Student: What surface does this antibody Fv cover on its target, a Pseudomonas toxin?

Target sequence: MEAVFVELPPFERHRASYLSDEGFRSLQRFLMNGPLAGDVIKGTGGLRKLRFSDAQRHKGKRSGIRVIYYFWLPGSQFWLFTVYGKDMQDDLSDTERKILRTLLEREYLSRTNHAPQPVH

Starting Fv: VH: EVQLVQSGAEVKKPGESLKISCKGSGYTFTSHDIGWVRQMPGKGLEWMGIIYPRSSYTRYSPSFQGQVTISADKSITTAYLQWSSLKASDTAMYYCARVGYYYVLDYWGQGTLVTVSS VL: DIVMTQTPLSSPVTLGQPASISCRSSQSLYLFILFYFLSWLQQRPGQPPRLLIYDNGYRFSGVPDRFSGSGAGTDFTLKISRVEAEDVGVYYCMQTLQTPNTFGGGTKVEIK

Tutor: Mostly a helix near the C-terminus, plus an N-terminal helix and a strand. HC and LC mark the antibody's heavy- and light-chain residues, numbered sequentially along each chain; the others belong to the toxin. All structures and binding effects here are computed, not measured.

Student: HC Asp33 hydrogen-bonds to toxin Ser110, while LC Asn101 has no steady partner. True or false: HC Asp33→Leu/LC Asn101→Glu weakens binding.

Tutor: True, it is predicted to weaken. LC Glu101 gains a salt bridge to toxin Arg106, but the leucine only grazes Ser110, and HC Ser55 loses its hydrogen bond to toxin Leu109. Those losses may outweigh the bridge, though neither swap is tested alone.

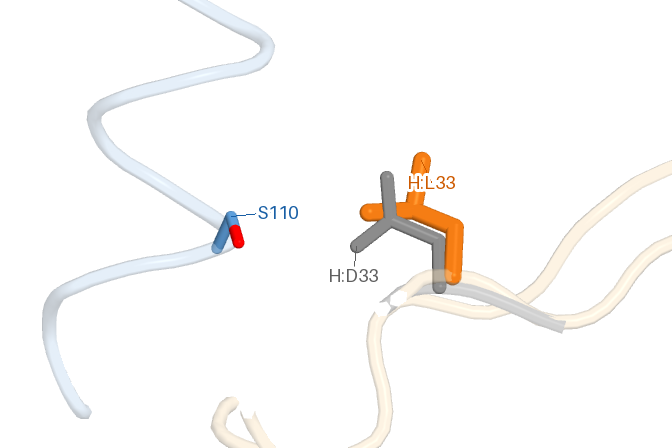
HC Asp33→Leu beside toxin Ser110, with the old side chain gray, the new one orange and the toxin blue. In every panel, a dashed line is a polar contact in that particular model; the text goes by what most predictions agree on, which may be fewer bonds.

Student: LC Phe37 rests against toxin Ile99 and Leu103. Should LC Phe37→Leu go into the affinity-maturation round?

Tutor: No; it seems to undermine predicted binding severely. The mutant has no reliable bound structure, so its contacts are unknown. Perhaps leucine is too small to span those two hydrophobic side chains.

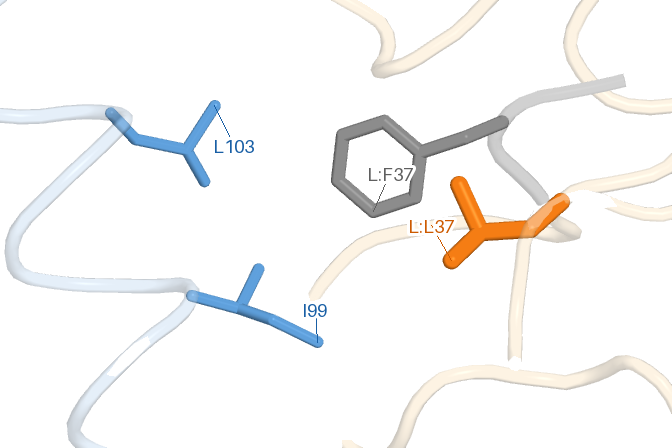
LC Phe37→Leu with toxin Ile99 and Leu103.

Student: HC Tyr103 lies against toxin Leu103, Arg106 and Glu107, hydrogen-bonding to the glutamate. Predict the direction in which HC Tyr103→Phe shifts affinity.

Tutor: Downward; modelled affinity drops. The antibody shifts, and of those partners the ring keeps only Leu103. HC Gly100 gains a backbone hydrogen bond to toxin Arg106, but HC Arg54 and HC Ser55 lose contacts. The hydroxyl probably anchors the ring.

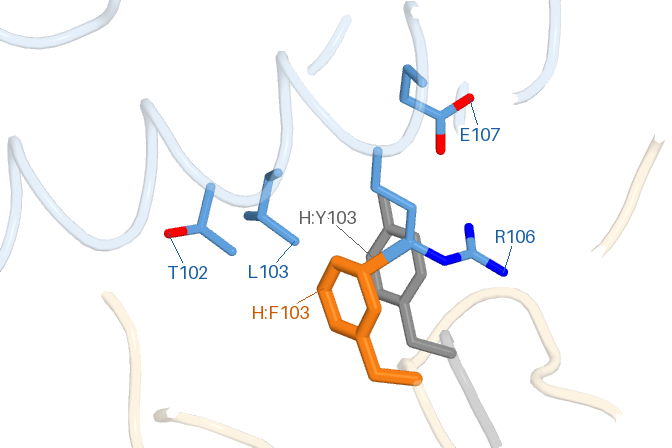
HC Tyr103→Phe with toxin Leu103, Arg106 and Glu107.

Student: Before I put HC Tyr103→Gly on the order sheet, tell me: does removing that same side chain altogether hurt binding?

Tutor: Yes, predicted binding suffers. Glycine just brushes toxin Arg106, and neighbouring HC Tyr102 leaves toxin Arg13 for Leu103. That rearrangement apparently cannot replace the missing ring and hydroxyl.

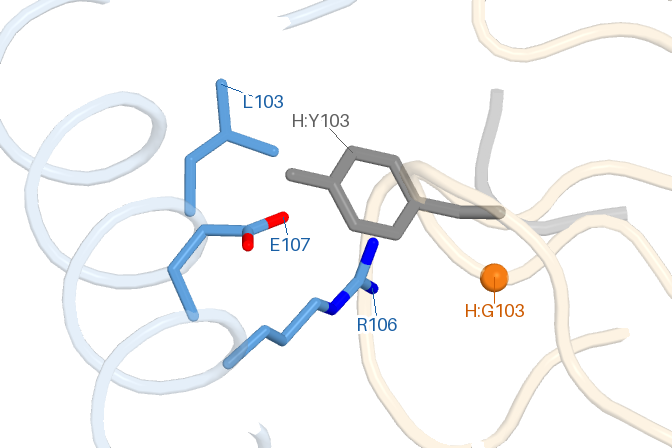
HC Tyr103→Gly with toxin Leu103, Arg106 and Glu107.

Student: HC Tyr52 covers toxin Leu109 and Ser110. True or false: HC Tyr52→Val makes a weaker binder.

Tutor: True, according to the prediction. Valine keeps Leu109 but misses Ser110, and the salt bridge from HC Arg59 to toxin Glu105 disappears. A short, branched side chain probably covers too little of the helix.

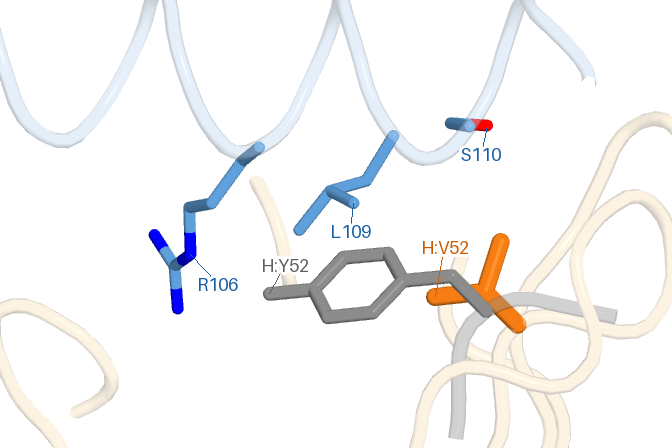
HC Tyr52→Val with toxin Arg106, Leu109 and Ser110.

Student: HC Tyr57 also touches toxin Leu109. Should HC Tyr57→Asn go into the maturation round?

Tutor: Optional; computed binding seems unaffected. Asparagine still reaches Leu109, suggesting that this contact needs no ring. The starting Fv remains the current lead.

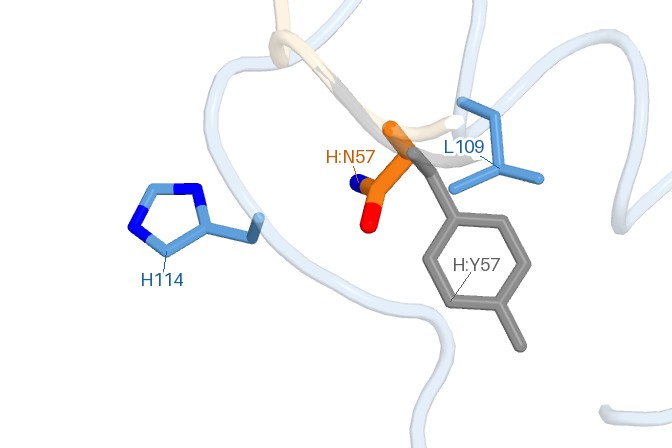
HC Tyr57→Asn with toxin Leu109 and His114.

Student: HC Ser55 touches toxin Leu109 and hydrogen-bonds to its backbone; LC Leu34 meets toxin Pro10, Thr82 and Leu103. Which way does HC Ser55→Leu/LC Leu34→Trp shift affinity?

Tutor: Downward; predicted affinity falls steeply. HC Leu55 loses the hydrogen bond and scarcely reaches Leu109. The tryptophan keeps Thr82 but trades Pro10 and Leu103 for toxin Leu100. Either swap, or both, could be responsible.

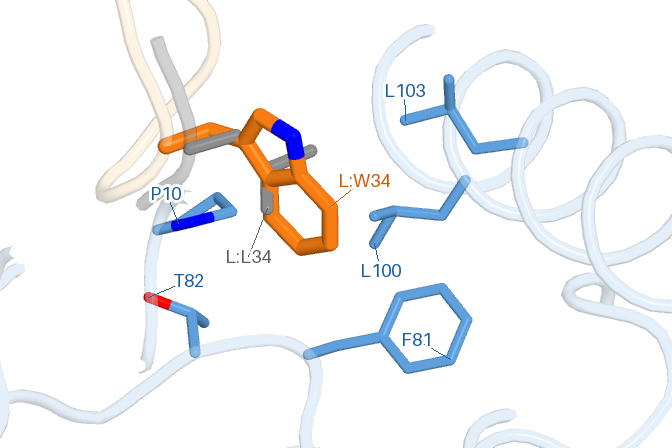
LC Leu34→Trp with toxin Pro10, Thr82, Leu100 and Leu103.

Student: HC Tyr103 holds toxin Leu103, Arg106 and Glu107, and the backbone of LC Thr96 hydrogen-bonds to that arginine. Before I order HC Tyr103→Ser/LC Thr96→Ser, does it hurt?

Tutor: Yes, modelled binding suffers badly, and no dependable complex emerges. Losing the tyrosine is a plausible cause, given the other swaps there, but the LC swap may contribute.

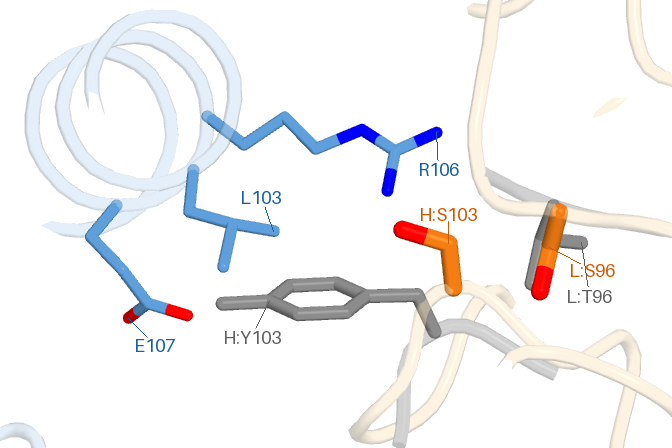
HC Tyr103→Ser/LC Thr96→Ser laid onto the earlier design's pose, with toxin Leu103, Arg106 and Glu107.

Student: Back to HC Ser55 and its bond to the toxin's Leu109 backbone. True or false: HC Ser55→Tyr weakens binding.

Tutor: True, it is predicted to be far weaker, with no trustworthy placement on the toxin. Together with the leucine mutant, this suggests that the position suits a small hydrogen-bonding side chain.

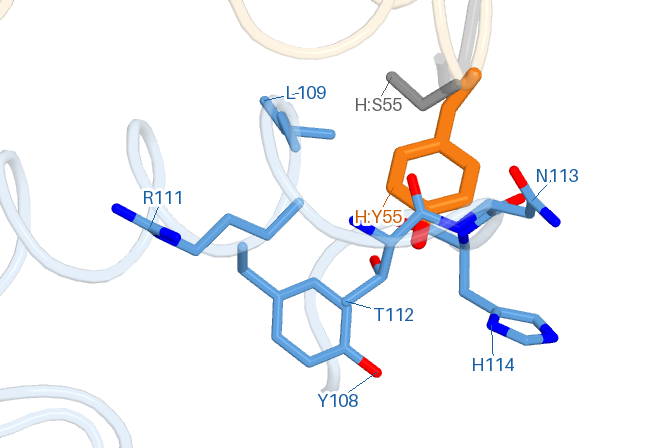
HC Ser55→Tyr laid onto the earlier design's pose, near toxin Leu109, Arg111 and Thr112.

Student: LC Phe32 leans on toxin Met88, Gln89 and Glu96. Should LC Phe32→Pro go into the maturation round?

Tutor: Yes; it seems to boost predicted binding, and this mutant becomes the current lead. Proline hardly touches those residues, while LC Ile33 picks up Gln89. The contacts alone don't explain the gain; proline's restricted backbone may hold the loop in a favourable shape.

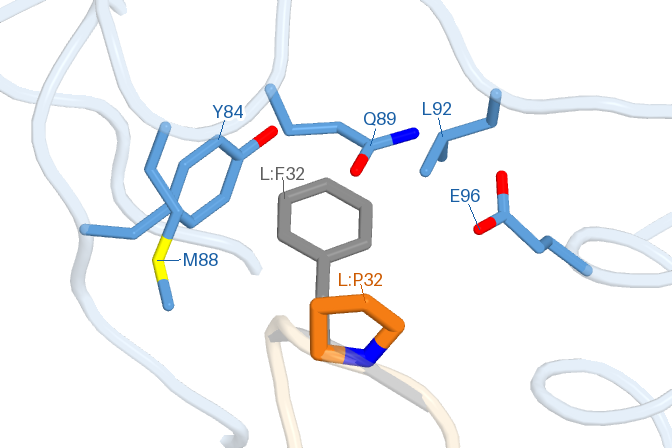
LC Phe32→Pro with toxin Met88, Gln89 and Glu96.

Student: LC Ile33 now touches toxin Thr82, Tyr84 and Gln89, with a backbone hydrogen bond to Thr82. LC Phe37 covers toxin Ile99 and Leu103. Predict the direction for LC Ile33→Leu/LC Phe37→Leu.

Tutor: Downward; expected affinity drops sharply, and the bound arrangement is uncertain. LC Phe37→Leu is already damaging alone in the starting Fv, so this says little about the other swap.

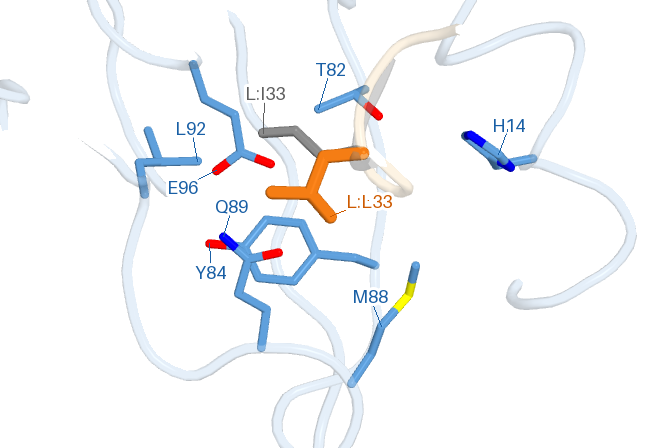
LC Ile33→Leu with toxin Thr82, Tyr84 and Gln89.

Student: LC Thr99 makes no lasting contact with the toxin. Before I put LC Thr99→Asp on the order sheet, does it hurt?

Tutor: No, it is actually predicted to help, and it joins the proline in the current lead. Aspartate forms a salt bridge with toxin Arg106, the likely source of the gain. Elsewhere, HC Ser55 gains a backbone-to-backbone hydrogen bond with toxin Thr112, while HC Arg54 lets go of toxin Ser110.

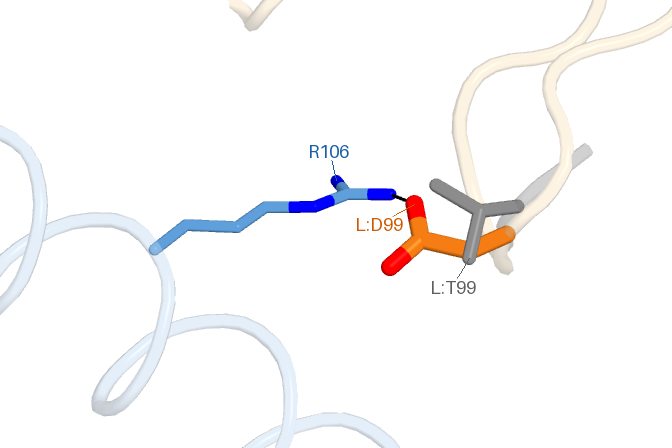
LC Thr99→Asp with toxin Arg106.

Student: In the current lead, LC Leu34 touches toxin Pro10 and Thr82, and LC Leu97 touches toxin Ile99. True or false: LC Leu34→Tyr/LC Leu97→Ile makes a weaker binder.

Tutor: False, it becomes a stronger predicted binder, and both swaps enter the current lead. Tyrosine adds toxin Phe81 and Leu103 to the old contacts, isoleucine keeps Ile99, and HC Arg54 touches toxin Ser110 again. The ring may fill the space between strand and helices better, but neither swap is isolated.

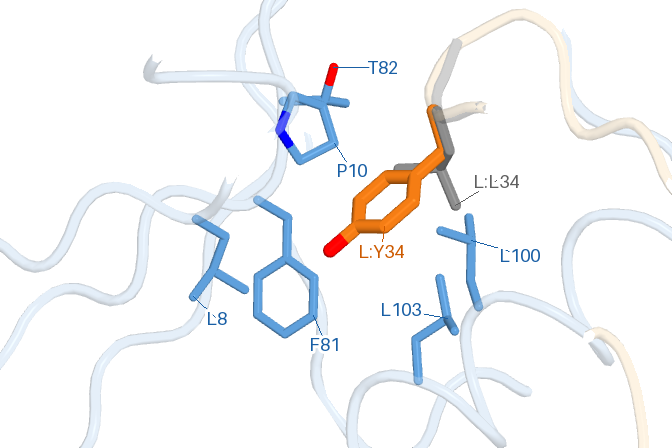
LC Leu34→Tyr with toxin Pro10, Phe81, Thr82 and Leu103.

Student: LC Tyr54, in the framework, only grazes toxin Arg13. Should LC Tyr54→Glu go into the maturation round?

Tutor: No; it seems to undermine computed binding greatly. Glutamate forms a salt bridge with Arg13, but LC Tyr58 loses its hydrogen bond to that arginine. LC Asp55 already pairs with Arg13, so an adjacent negative charge may cost more in repulsion and lost hydration than it returns.

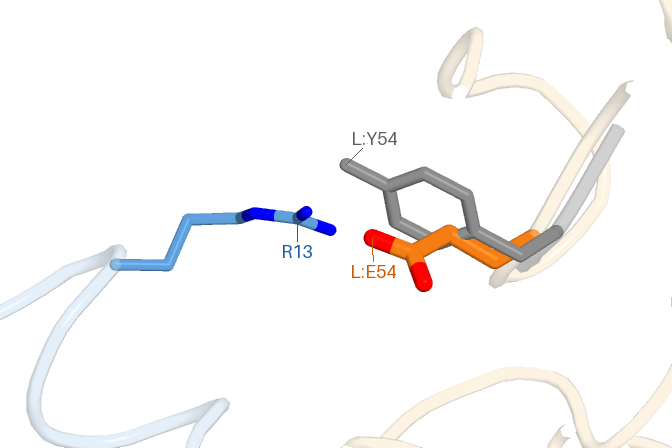
LC Tyr54→Glu with toxin Arg13.

Student: LC Leu31 nestles against toxin Glu96, Ile99 and Leu100. Predict how LC Leu31→Ile shifts affinity.

Tutor: Downward; modelled affinity drops. Isoleucine keeps Ile99 and Leu100 but loses Glu96. LC Ile33 also leaves toxin Gln89, and LC Phe37 leaves toxin Ile99. Branching nearer the backbone may disturb the loop's fit.

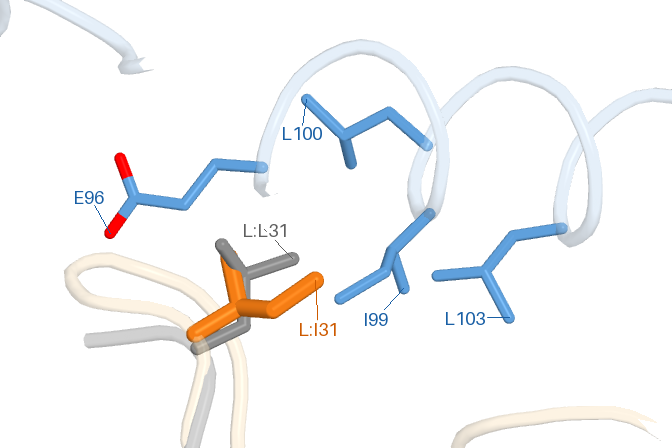
LC Leu31→Ile with toxin Glu96, Ile99, Leu100 and Leu103.

Student: Which design comes out best overall?

Tutor: The one carrying LC Phe32→Pro/LC Leu34→Tyr/LC Leu97→Ile/LC Thr99→Asp, with the heavy chain unchanged. It is predicted to bind far better than the starting Fv.

Its sequence: VH: EVQLVQSGAEVKKPGESLKISCKGSGYTFTSHDIGWVRQMPGKGLEWMGIIYPRSSYTRYSPSFQGQVTISADKSITTAYLQWSSLKASDTAMYYCARVGYYYVLDYWGQGTLVTVSS VL: DIVMTQTPLSSPVTLGQPASISCRSSQSLYLPIYFYFLSWLQQRPGQPPRLLIYDNGYRFSGVPDRFSGSGAGTDFTLKISRVEAEDVGVYYCMQTIQDPNTFGGGTKVEIK

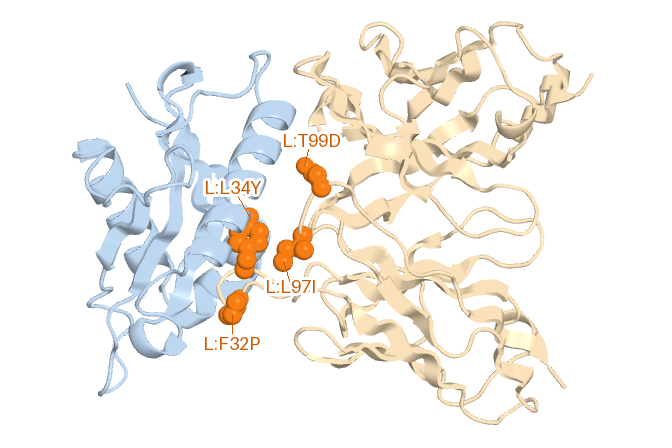
The final complex, with the toxin pale blue, the antibody pale orange and the side chains that differ from the start as orange spheres.

Student: So what does this toxin want from a binder?

Tutor: The predictions favor hydrophobic cover over toxin Ile99, Leu100 and Leu103, from LC Leu31 and aromatic LC Phe37. They also favor proline at LC 32, an aspartate at LC 99 to pair with toxin Arg106, and LC Tyr34 together with LC Ile97.

On the heavy chain, they favor HC Tyr103 with its hydroxyl on toxin Glu107, the ring of HC Tyr52 over toxin Leu109 and Ser110, and small, polar HC Ser55. HC Asp33 may be worth keeping too, while HC 57 tolerates asparagine.

They argue against shrinking LC Phe37, HC Tyr52 or HC Tyr103, adding bulk at HC 55, or putting isoleucine at LC 31 or glutamate at LC 54. A new salt bridge is no guarantee of better predicted binding, so weigh it against the contacts it displaces.